# Fitting a nanobody to a Lachnospiraceae DUF5050 protein

A tyrosine, offering both an aromatic face and a hydrogen-bonding hydroxyl, marks this site on a DUF5050 domain-containing protein from Lachnospiraceae. Nothing here comes from an experiment: structures and effects on binding are all computed.

Target sequence: MDALILTSKISFDGENIFYKNRQSVLTRYNVSRGETTLYENIIARDFCMDEQSIYYVSRTDGGGVYSCDKDGNNKKLIGNVPAMSVTCDADNIYVLAGESGKEIVFSKSGW

Starting nanobody: DVQLQASGGGSVQAGGSLRLSCVASQNDFEGMLLGWYRQVPGSQRERVALIFGDLIIYAGSVEGRFTISRDNAKNSIYLQMNNLKPEDSAVYYCRAIIDNEYWGQGTQVTVSS

This is the structural model for those sequences.
């Protein structure tokens, strides 16, 4: 099955480590407080983040690519596309579409 | 459940070195957030070093002197502590987090001036 540690993303913003737990639930660990917080309503195939936002491919809600703030609030649909992965840079979000393998680019300023 | 066994503590003169070991009793070590913490009586446990995948984080007070490492085949993490100072004296605990958190029993490190 999908026990590929190599595909798991880990993000660190200087204070929190963000990762998916074994149930694909987005999770953060605060390194100063030693506390774990689950984003119980964010079950993700993949995620990435910048200084302000988390971008994720949902395993629920019929799939799709979403954004939210770092606390998991203000959820927004970026694209209703069956996606396998998501990455981002300063200006754009890059999504690898499901079986086609096509890259789709969303501007951070355009949604 | 994950059981963690810490060892390698002891007494050493300032400037000396020690290496701590922590062995997990169970599988799936590679997917865990692992680390070393330390505690002096009357204080909260403080983070010394964390390792998660390729991510390694040190407390500022130990950076450059301590090195955390992992051996997945042995389900172990290590803390190499060099240039020890009296301020490093504490009980050192290893920790593992996956869905729940798990702690080792602690190992005492004492650094004499």
């Amino acid at each position: 099955m999908d026990a590929l540690i190599l595909t798991s993303k880990i993000s660190f913003d200087g204070e929190n480590i963000f990762y998916k737990n074994r149930q694909s639930v987005l999770t953060r660990y605060n390194v100063s407080r030693g506390e774990t917080t689950l984003y119980e309503n964010i079950i993700a195939r993949d995620f990435c983040m910048d200084e302000q936002s988390i971008y994720y491919v949902s395993r629920t809600d019929g799939g799709g690519v979403y954004s939210c703030d770092k606390d998991g609030n203000n959820k927004k649909l970026i694209g209703n596309v069956p996606a396998m992965s998501v990455t981002c840079d300063a200006d754009n979000i890059y999504v690898l579409a499901g079986e086609s393998g096509k890259e789709i680019v969303f501007s951070k300023s355009g949604w | 459940d994950v059981q963690l066994q810490a060892s390698g503590g002891g007494s050493v003169q300032a400037g000396g070195s020690l290496r701590l070991s922590c062995v997990a009793s169970q599988n799936d070590f590679e997917g865990m957030l692992l680390g070393w913490y330390r505690q002096v009586p009357g204080s909260q446990r403080e983070r010394v070093a964390l390792i998660f995948g390729d991510l390694i984080i040190y407390a500022g007070s130990v950076e450059g002197r301590f090195t955390i490492s992992r051996d997945n085949a042995k389900n172990s993490i290590y803390l190499q502590m060099n240039n020890l100072k009296p301020e490093d004296s504490a009980v050192y605990y290893c920790r593992a987090i996956i869905d729940n958190e798990y702690w080792g029993q602690g190992t005492q490190v004492t650094v004499s001036s």

Numbering runs sequentially along each chain, without an antibody scheme. The target's tyrosine, Tyr29, lies on a strand, where the binder's Leu33 and Ile97 rest against it and Tyr37 and Arg95 hydrogen-bond to it. The binder's CDR2 covers a largely hydrophobic patch formed by target Ile10, Phe12, Ile17, Tyr19 and Val31, while binder Asp28 and Ile98 meet Arg22 on a target loop.

Every mutation is in the binder, and each round is compared with the parent, the best design so far.

## Round 1: Arg95 to Tyr

Mutating Arg95 to Tyr in CDR3 is predicted to destabilize the complex. Arginine lies against target Tyr29 and hydrogen-bonds to it and to the Gly34 backbone. The variant has no reliable placement, but a rigid ring probably cannot reproduce that reach.

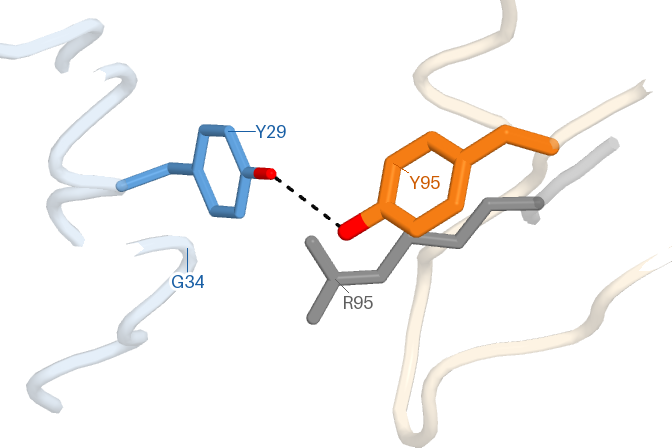
Arg95 to Tyr near target Tyr29 and Gly34, with the old side chain gray, the new one orange and target residues blue. Only one of the repeated predictions is pictured each time, with dashes for its possible hydrogen bonds; some don't hold up in repeat predictions, and the text doesn't count them.

## Round 2: Leu33 to Phe, Arg95 to Tyr

Pairing Leu33 to Phe in CDR1 with Arg95 to Tyr ranks lower. Both original residues touch target Tyr29, and the model cannot place the variant with confidence. Phenylalanine does not rescue Tyr95, though its own effect is unknown.

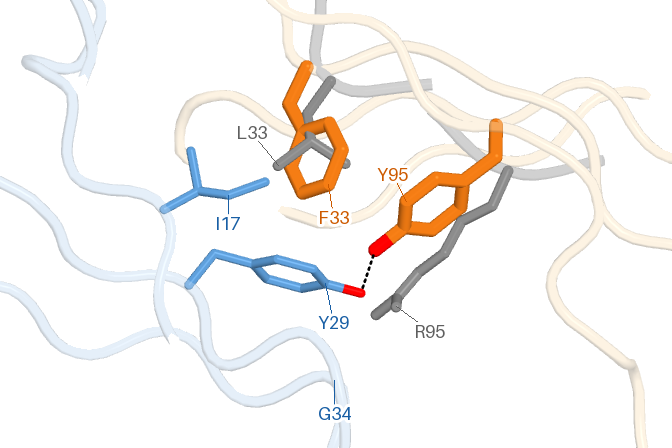
Leu33 to Phe and Arg95 to Tyr, with target Ile17, Tyr29 and Gly34.

## Round 3: Asp28 to Arg

Asp28 to Arg in CDR1 leaves the ranking about level, and the parent stays. The salt bridge to target Arg22 disappears, and the new arginine finds no lasting partner. The bridge appears dispensable in this parent.

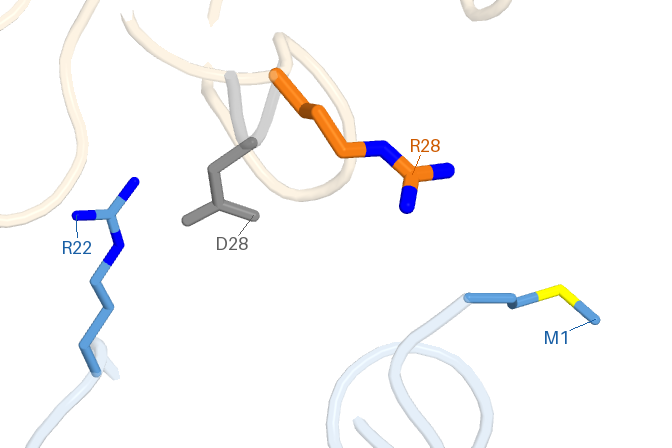
Asp28 to Arg, with target Met1 and Arg22.

## Round 4: Phe52 to Leu

With Phe52 to Leu in CDR2, the modelled interaction is about as strong as before. Leucine retains target Ile10 and Tyr19 but loses Ile17, which binder Leu33 picks up. A smaller hydrophobic residue seems adequate, but the mutation is not kept.

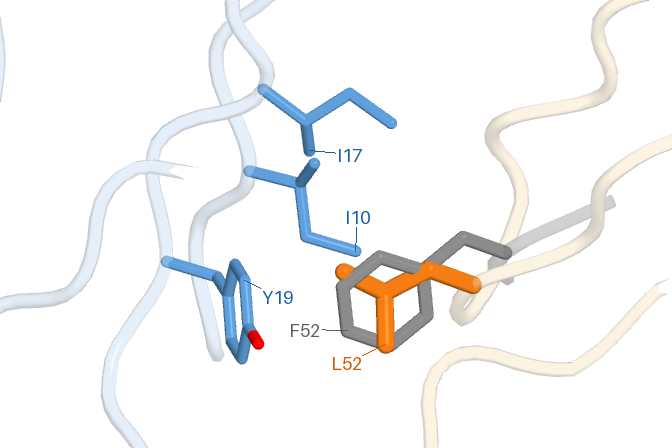
Phe52 to Leu among target Ile10, Ile17 and Tyr19.

## Round 5: Leu50 to Phe, Arg95 to Lys

Leu50 to Phe in CDR2, together with Arg95 to Lys, is expected to give a weaker binder. Its position on the target is uncertain. Phenylalanine may crowd target Val31, where leucine rests, or lysine may miss arginine's hydrogen bonds despite keeping the charge.

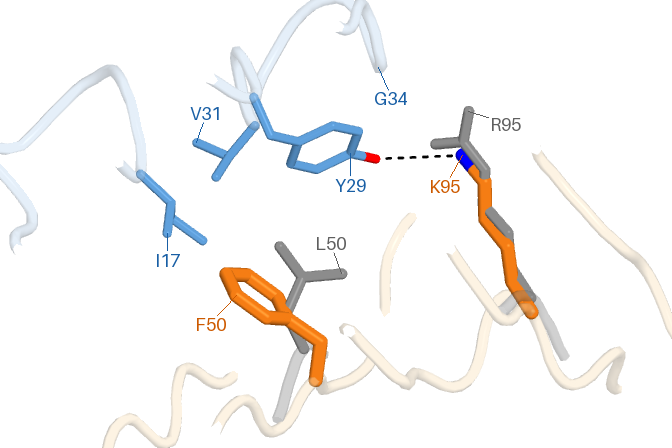
Leu50 to Phe and Arg95 to Lys, with target Ile17, Tyr29, Val31 and Gly34.

## Round 6: Leu50 to Tyr, Asp99 to Gly

Combining Leu50 to Tyr with Asp99 to Gly in CDR3 ranks far lower. In the parent, Leu50 meets target Val31, while Asp99 only grazes Asn21, Arg22 and Gln23. No dependable arrangement emerges; extra bulk at 50 or a looser CDR3 could be responsible.

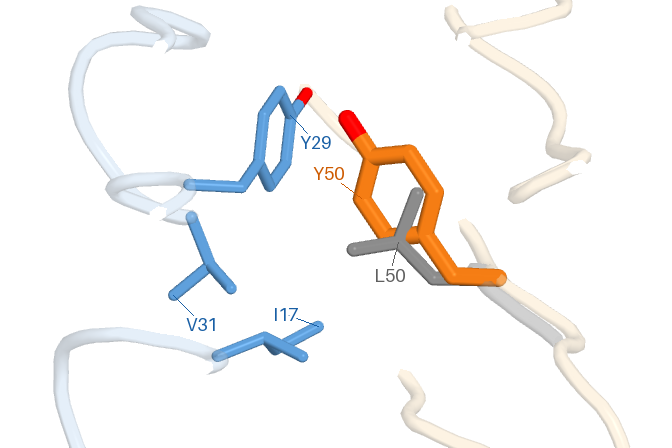
Leu50 to Tyr, overlaid on the parent's pose, with target Ile17, Tyr29 and Val31.

## Round 7: Ile57 to Tyr

Ile57 to Tyr in CDR2 makes the nanobody less likely to bind, by the model. Isoleucine sits against target Phe12 and Ile17. Tyrosine's contacts are unresolved, but its longer, polar-tipped ring may fit this nonpolar surface poorly.

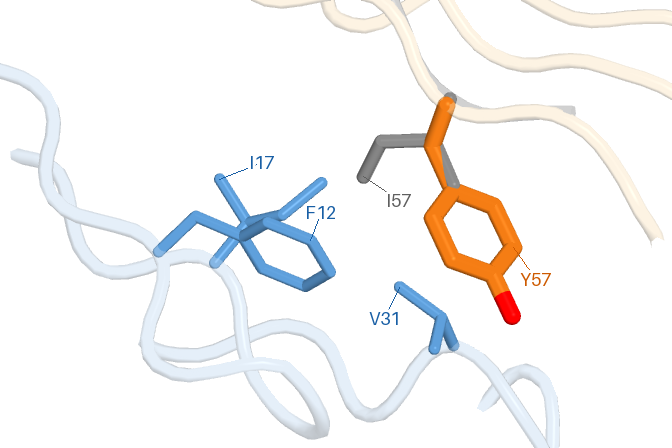
Ile57 to Tyr beside target Phe12, Ile17 and Val31.

## Round 8: Gly31 to Tyr, Leu33 to Ile

Gly31 to Tyr and Leu33 to Ile, both in CDR1, are together predicted to stabilize the complex, and this variant becomes the parent. Tyr31 brushes target Ile5 and Ser8, where glycine had no stable contact. Ile33 keeps target Tyr29 and adds Tyr19, although binder Ile57 loses Ile17. Broader CDR1 packing may explain the gain, which this round cannot assign to either mutation.

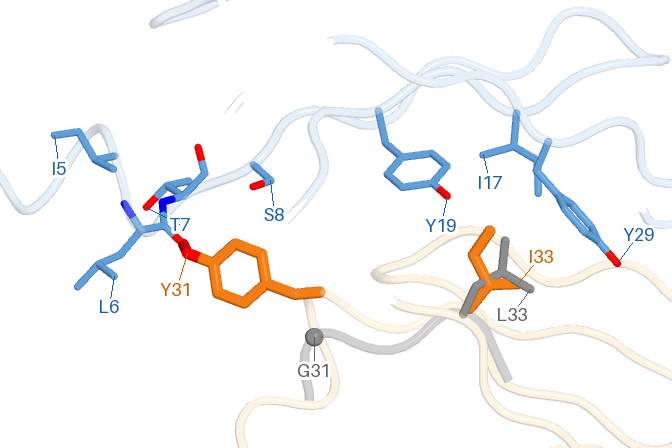
Gly31 to Tyr and Leu33 to Ile, with target residues including Ile5, Ser8, Tyr19 and Tyr29.

## Round 9: Tyr31 to His, Phe52 to Thr

After Tyr31 to His and Phe52 to Thr, the modelled interaction gets much weaker, with no trustworthy binding geometry. Small, polar threonine probably cannot cover target Ile10, Ile17 and Tyr19 as phenylalanine does, though histidine may share the blame.

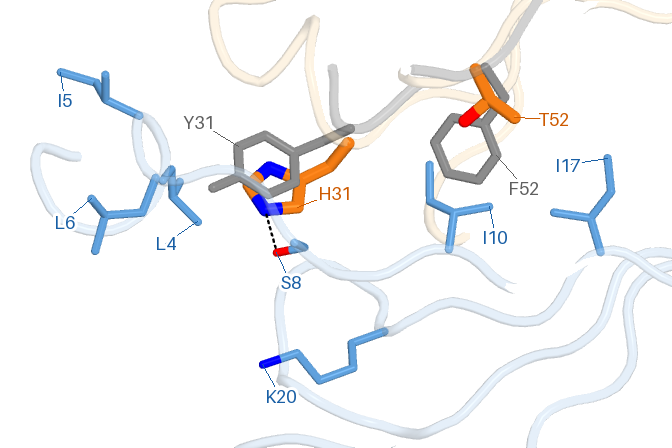
Tyr31 to His and Phe52 to Thr, with target residues including Ile5, Ser8, Ile10 and Ile17.

## Round 10: Ile98 to Phe

Ile98 to Phe in CDR3 ranks about the same and is not carried forward. Either side chain leans on target Arg22, and the larger ring finds no additional partner.

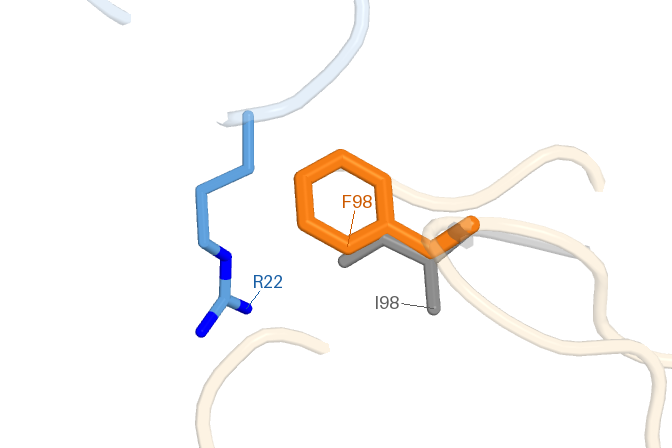
Ile98 to Phe beside target Arg22.

## Round 11: Phe52 to Arg

Phe52 to Arg is predicted to destabilize the complex severely. The variant cannot be placed reliably. Since leucine is tolerated in round 4, the likely problem is putting a charge against target Ile10, Ile17 and Tyr19, more than losing the ring.

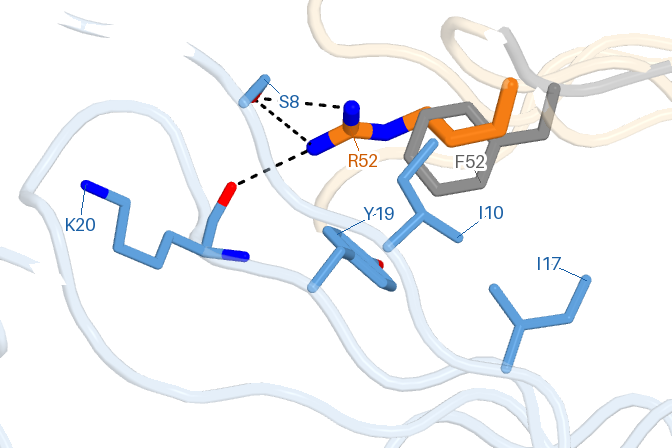
Phe52 to Arg, with target Ser8, Ile10, Ile17, Tyr19 and Lys20.

## Round 12: Leu34 to Met

Leu34 to Met in CDR1 ranks higher and joins the parent. Neither residue holds a contact with the target, though binder Asp28 now also packs against target Arg22. An indirect adjustment of the loop is possible, but the contacts do not establish a cause.

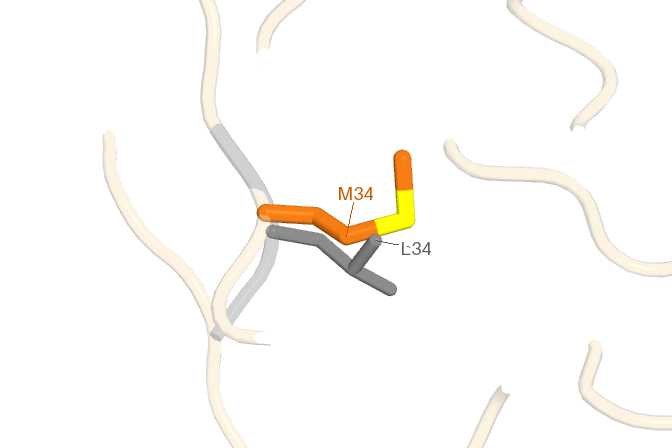
Leu34 to Met, with no target residue close enough to draw.

## Round 13: Tyr31 to Arg, Ile57 to Phe

A variant carrying Tyr31 to Arg and Ile57 to Phe is expected to be a much weaker binder. In the current parent, Tyr31 lies against target Asn21 and Arg22, and Ile57 against Phe12. The new contacts are uncertain; repulsion from Arg22 and crowding at 57 are both plausible.

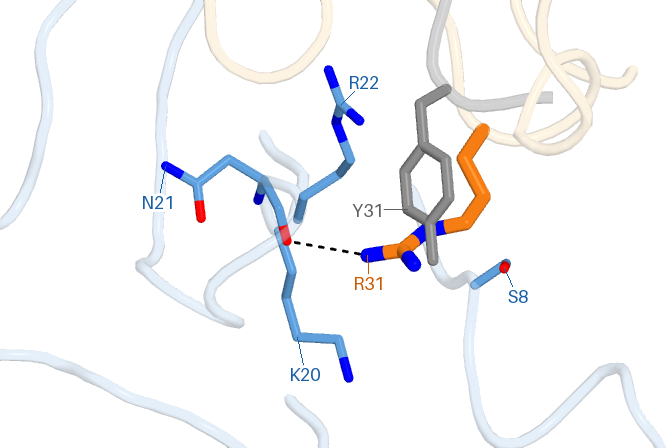
Tyr31 to Arg, with target Ser8, Lys20, Asn21 and Arg22.

## Round 14: Asp28 to Tyr

Asp28 to Tyr ranks far lower. The packing and salt bridge with target Arg22 give way to a glancing touch. Binder Arg47 also loses its packing against target Val31, while Tyr37 regains a hydrogen bond to Tyr29. Losing the bridge is tolerated in round 3, so the ring's shape or the altered CDR1 may matter here.

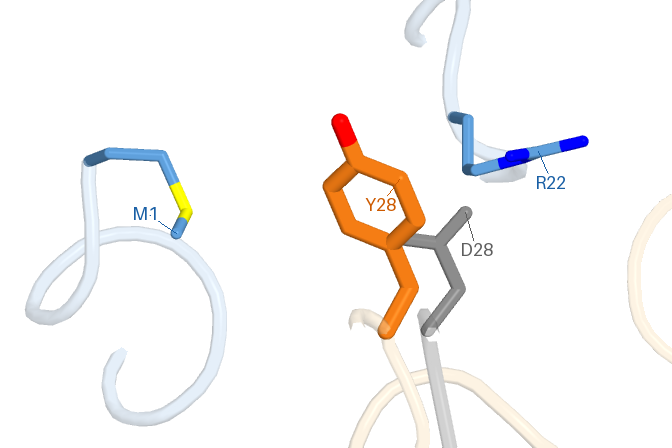
Asp28 to Tyr, with target Met1 and Arg22.

## Round 15: Tyr31 to Val

With Tyr31 to Val, the model finds binding far less likely. Valine gives up target Asn21 and Arg22 and only skims Thr7. The nanobody shifts, and its Leu55 leaves target Ile10. Contacts gained with target Tyr29, Val31 and Gly34 do not compensate, suggesting that the ring helps seat the binder.

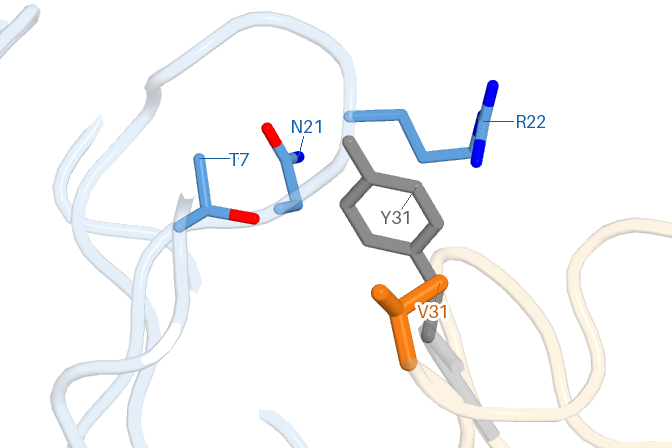
Tyr31 to Val, with target Thr7, Asn21 and Arg22.

## Round 16: Ile97 to Asp

Ile97 to Asp in CDR3 strengthens the modelled interaction and is carried forward. Aspartate still rests against target Tyr29 and adds a hydrogen bond to it, plausibly because a carboxylate suits the phenolic hydroxyl. Binder Arg95 trades its hydrogen bond with Tyr29 for one with the target's Gly34 backbone, and binder Ile57 gains target Val31.

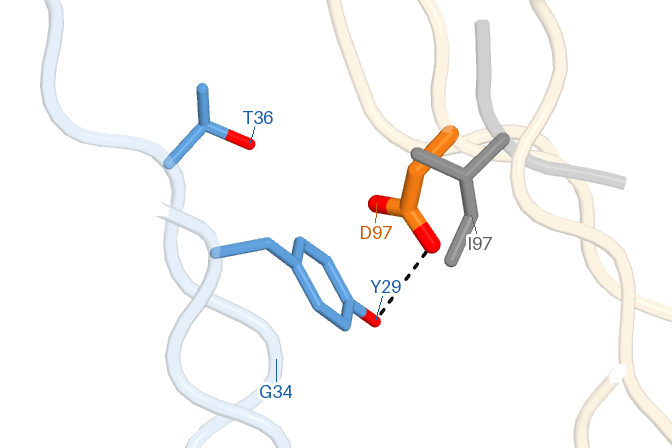
Ile97 to Asp, with target Tyr29, Gly34 and Thr36.

## Round 17: Asp97 to Ile, Glu101 to Asp

Asp97 to Ile with Glu101 to Asp, both in CDR3, ranks lower. The contact changes of round 16 reverse, binder Leu50 loses target Ile17, and position 101 loses its faint touch on target Gly34. This agrees with a preference for Asp97, although Asp101 may contribute to the decline.

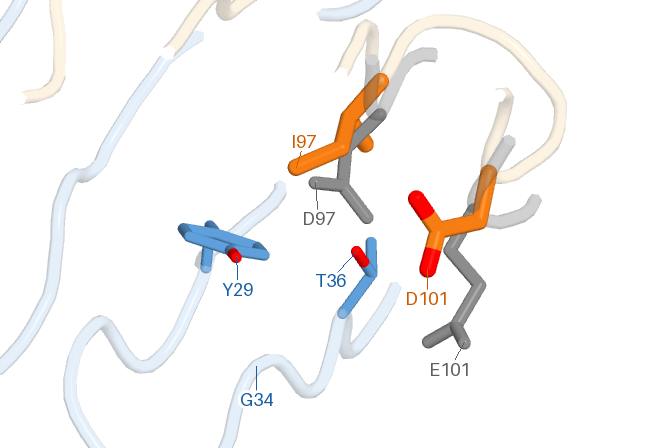
Asp97 to Ile and Glu101 to Asp, with target Tyr29, Gly34 and Thr36.

## Round 18: Asp28 to Asn, Ile57 to Ser

Asp28 to Asn plus Ile57 to Ser is predicted to destabilize the complex greatly, leaving no convincing placement. Asparagine lacks the charge that pairs with target Arg22, and serine offers little nonpolar surface to Phe12 and Val31. Either loss could matter.

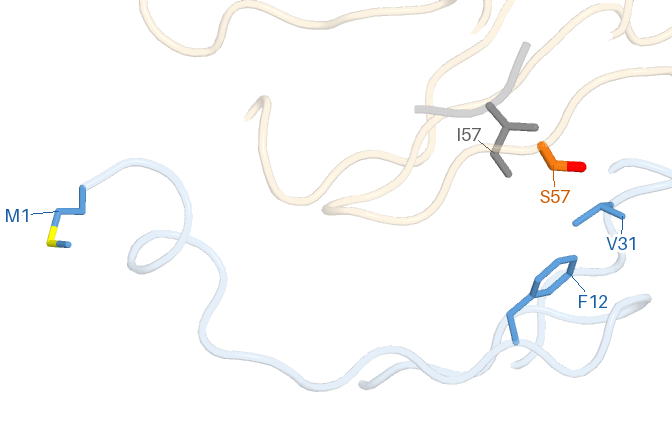
Ile57 to Ser, with target Met1, Phe12 and Val31.

## Round 19: Tyr31 to Gly

Returning Tyr31 to Gly is expected to make a weaker binder. Tyrosine packs against target Arg22, whereas glycine makes no persistent contact. This isolates a benefit from Tyr31 in the current parent, while the separate value of Ile33 remains unknown.

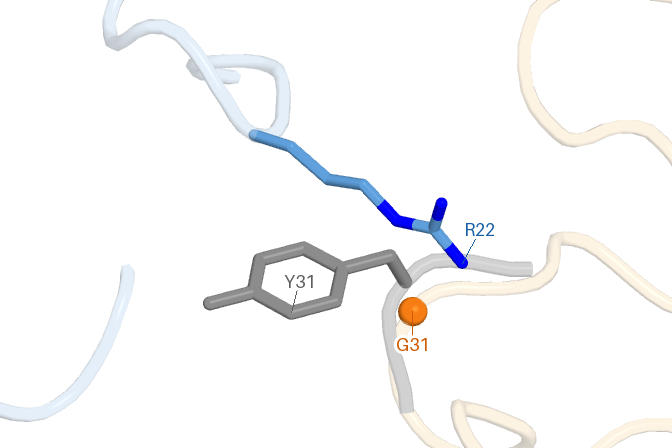
Tyr31 to Gly beside target Arg22.

## The resulting design

The best design is that of round 16, carrying Gly31 to Tyr, Leu33 to Ile, Leu34 to Met and Ile97 to Asp. It ranks far higher than the start, and its interface is predicted with confidence.

Final sequence: DVQLQASGGGSVQAGGSLRLSCVASQNDFEYMIMGWYRQVPGSQRERVALIFGDLIIYAGSVEGRFTISRDNAKNSIYLQMNNLKPEDSAVYYCRADIDNEYWGQGTQVTVSS

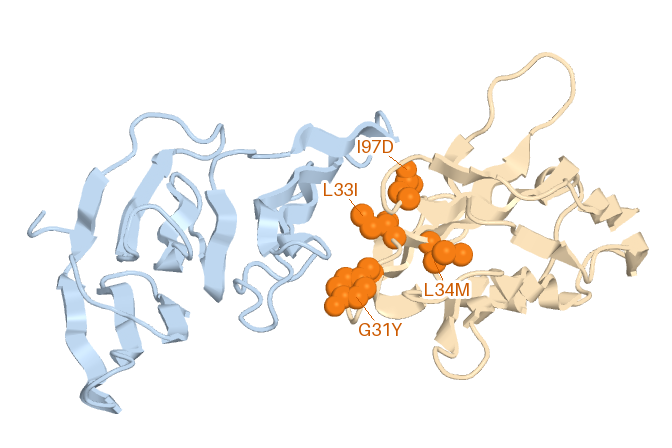
The final complex, with the target pale blue, the binder pale orange and side chains that differ from the start as orange spheres.

## What this target wants

The predictions favor hydrophobic CDR2 side chains, Leu50, Phe52, Leu55 and Ile57, over the target's Ile10, Phe12, Ile17, Tyr19 and Val31. Framework Arg47 borders this patch, hydrogen-bonding to the Val31 backbone. Around target Tyr29 they favor mixed chemistry: binder Ile33 packs, Asp97 accepts a hydrogen bond, and Arg95 reaches the nearby Gly34 backbone. At target Arg22 they favor binder Tyr31 and Asp28, with isoleucine or phenylalanine at 98. Met34 helps without a direct contact.

The predictions argue against arginine at binder position 52, glycine or valine at 31, and tyrosine at 28, 57 or 95. Aromatics at 50, lysine at 95 and small polar residues at 52 or 57 also look unfavorable, though that evidence comes only from paired mutations.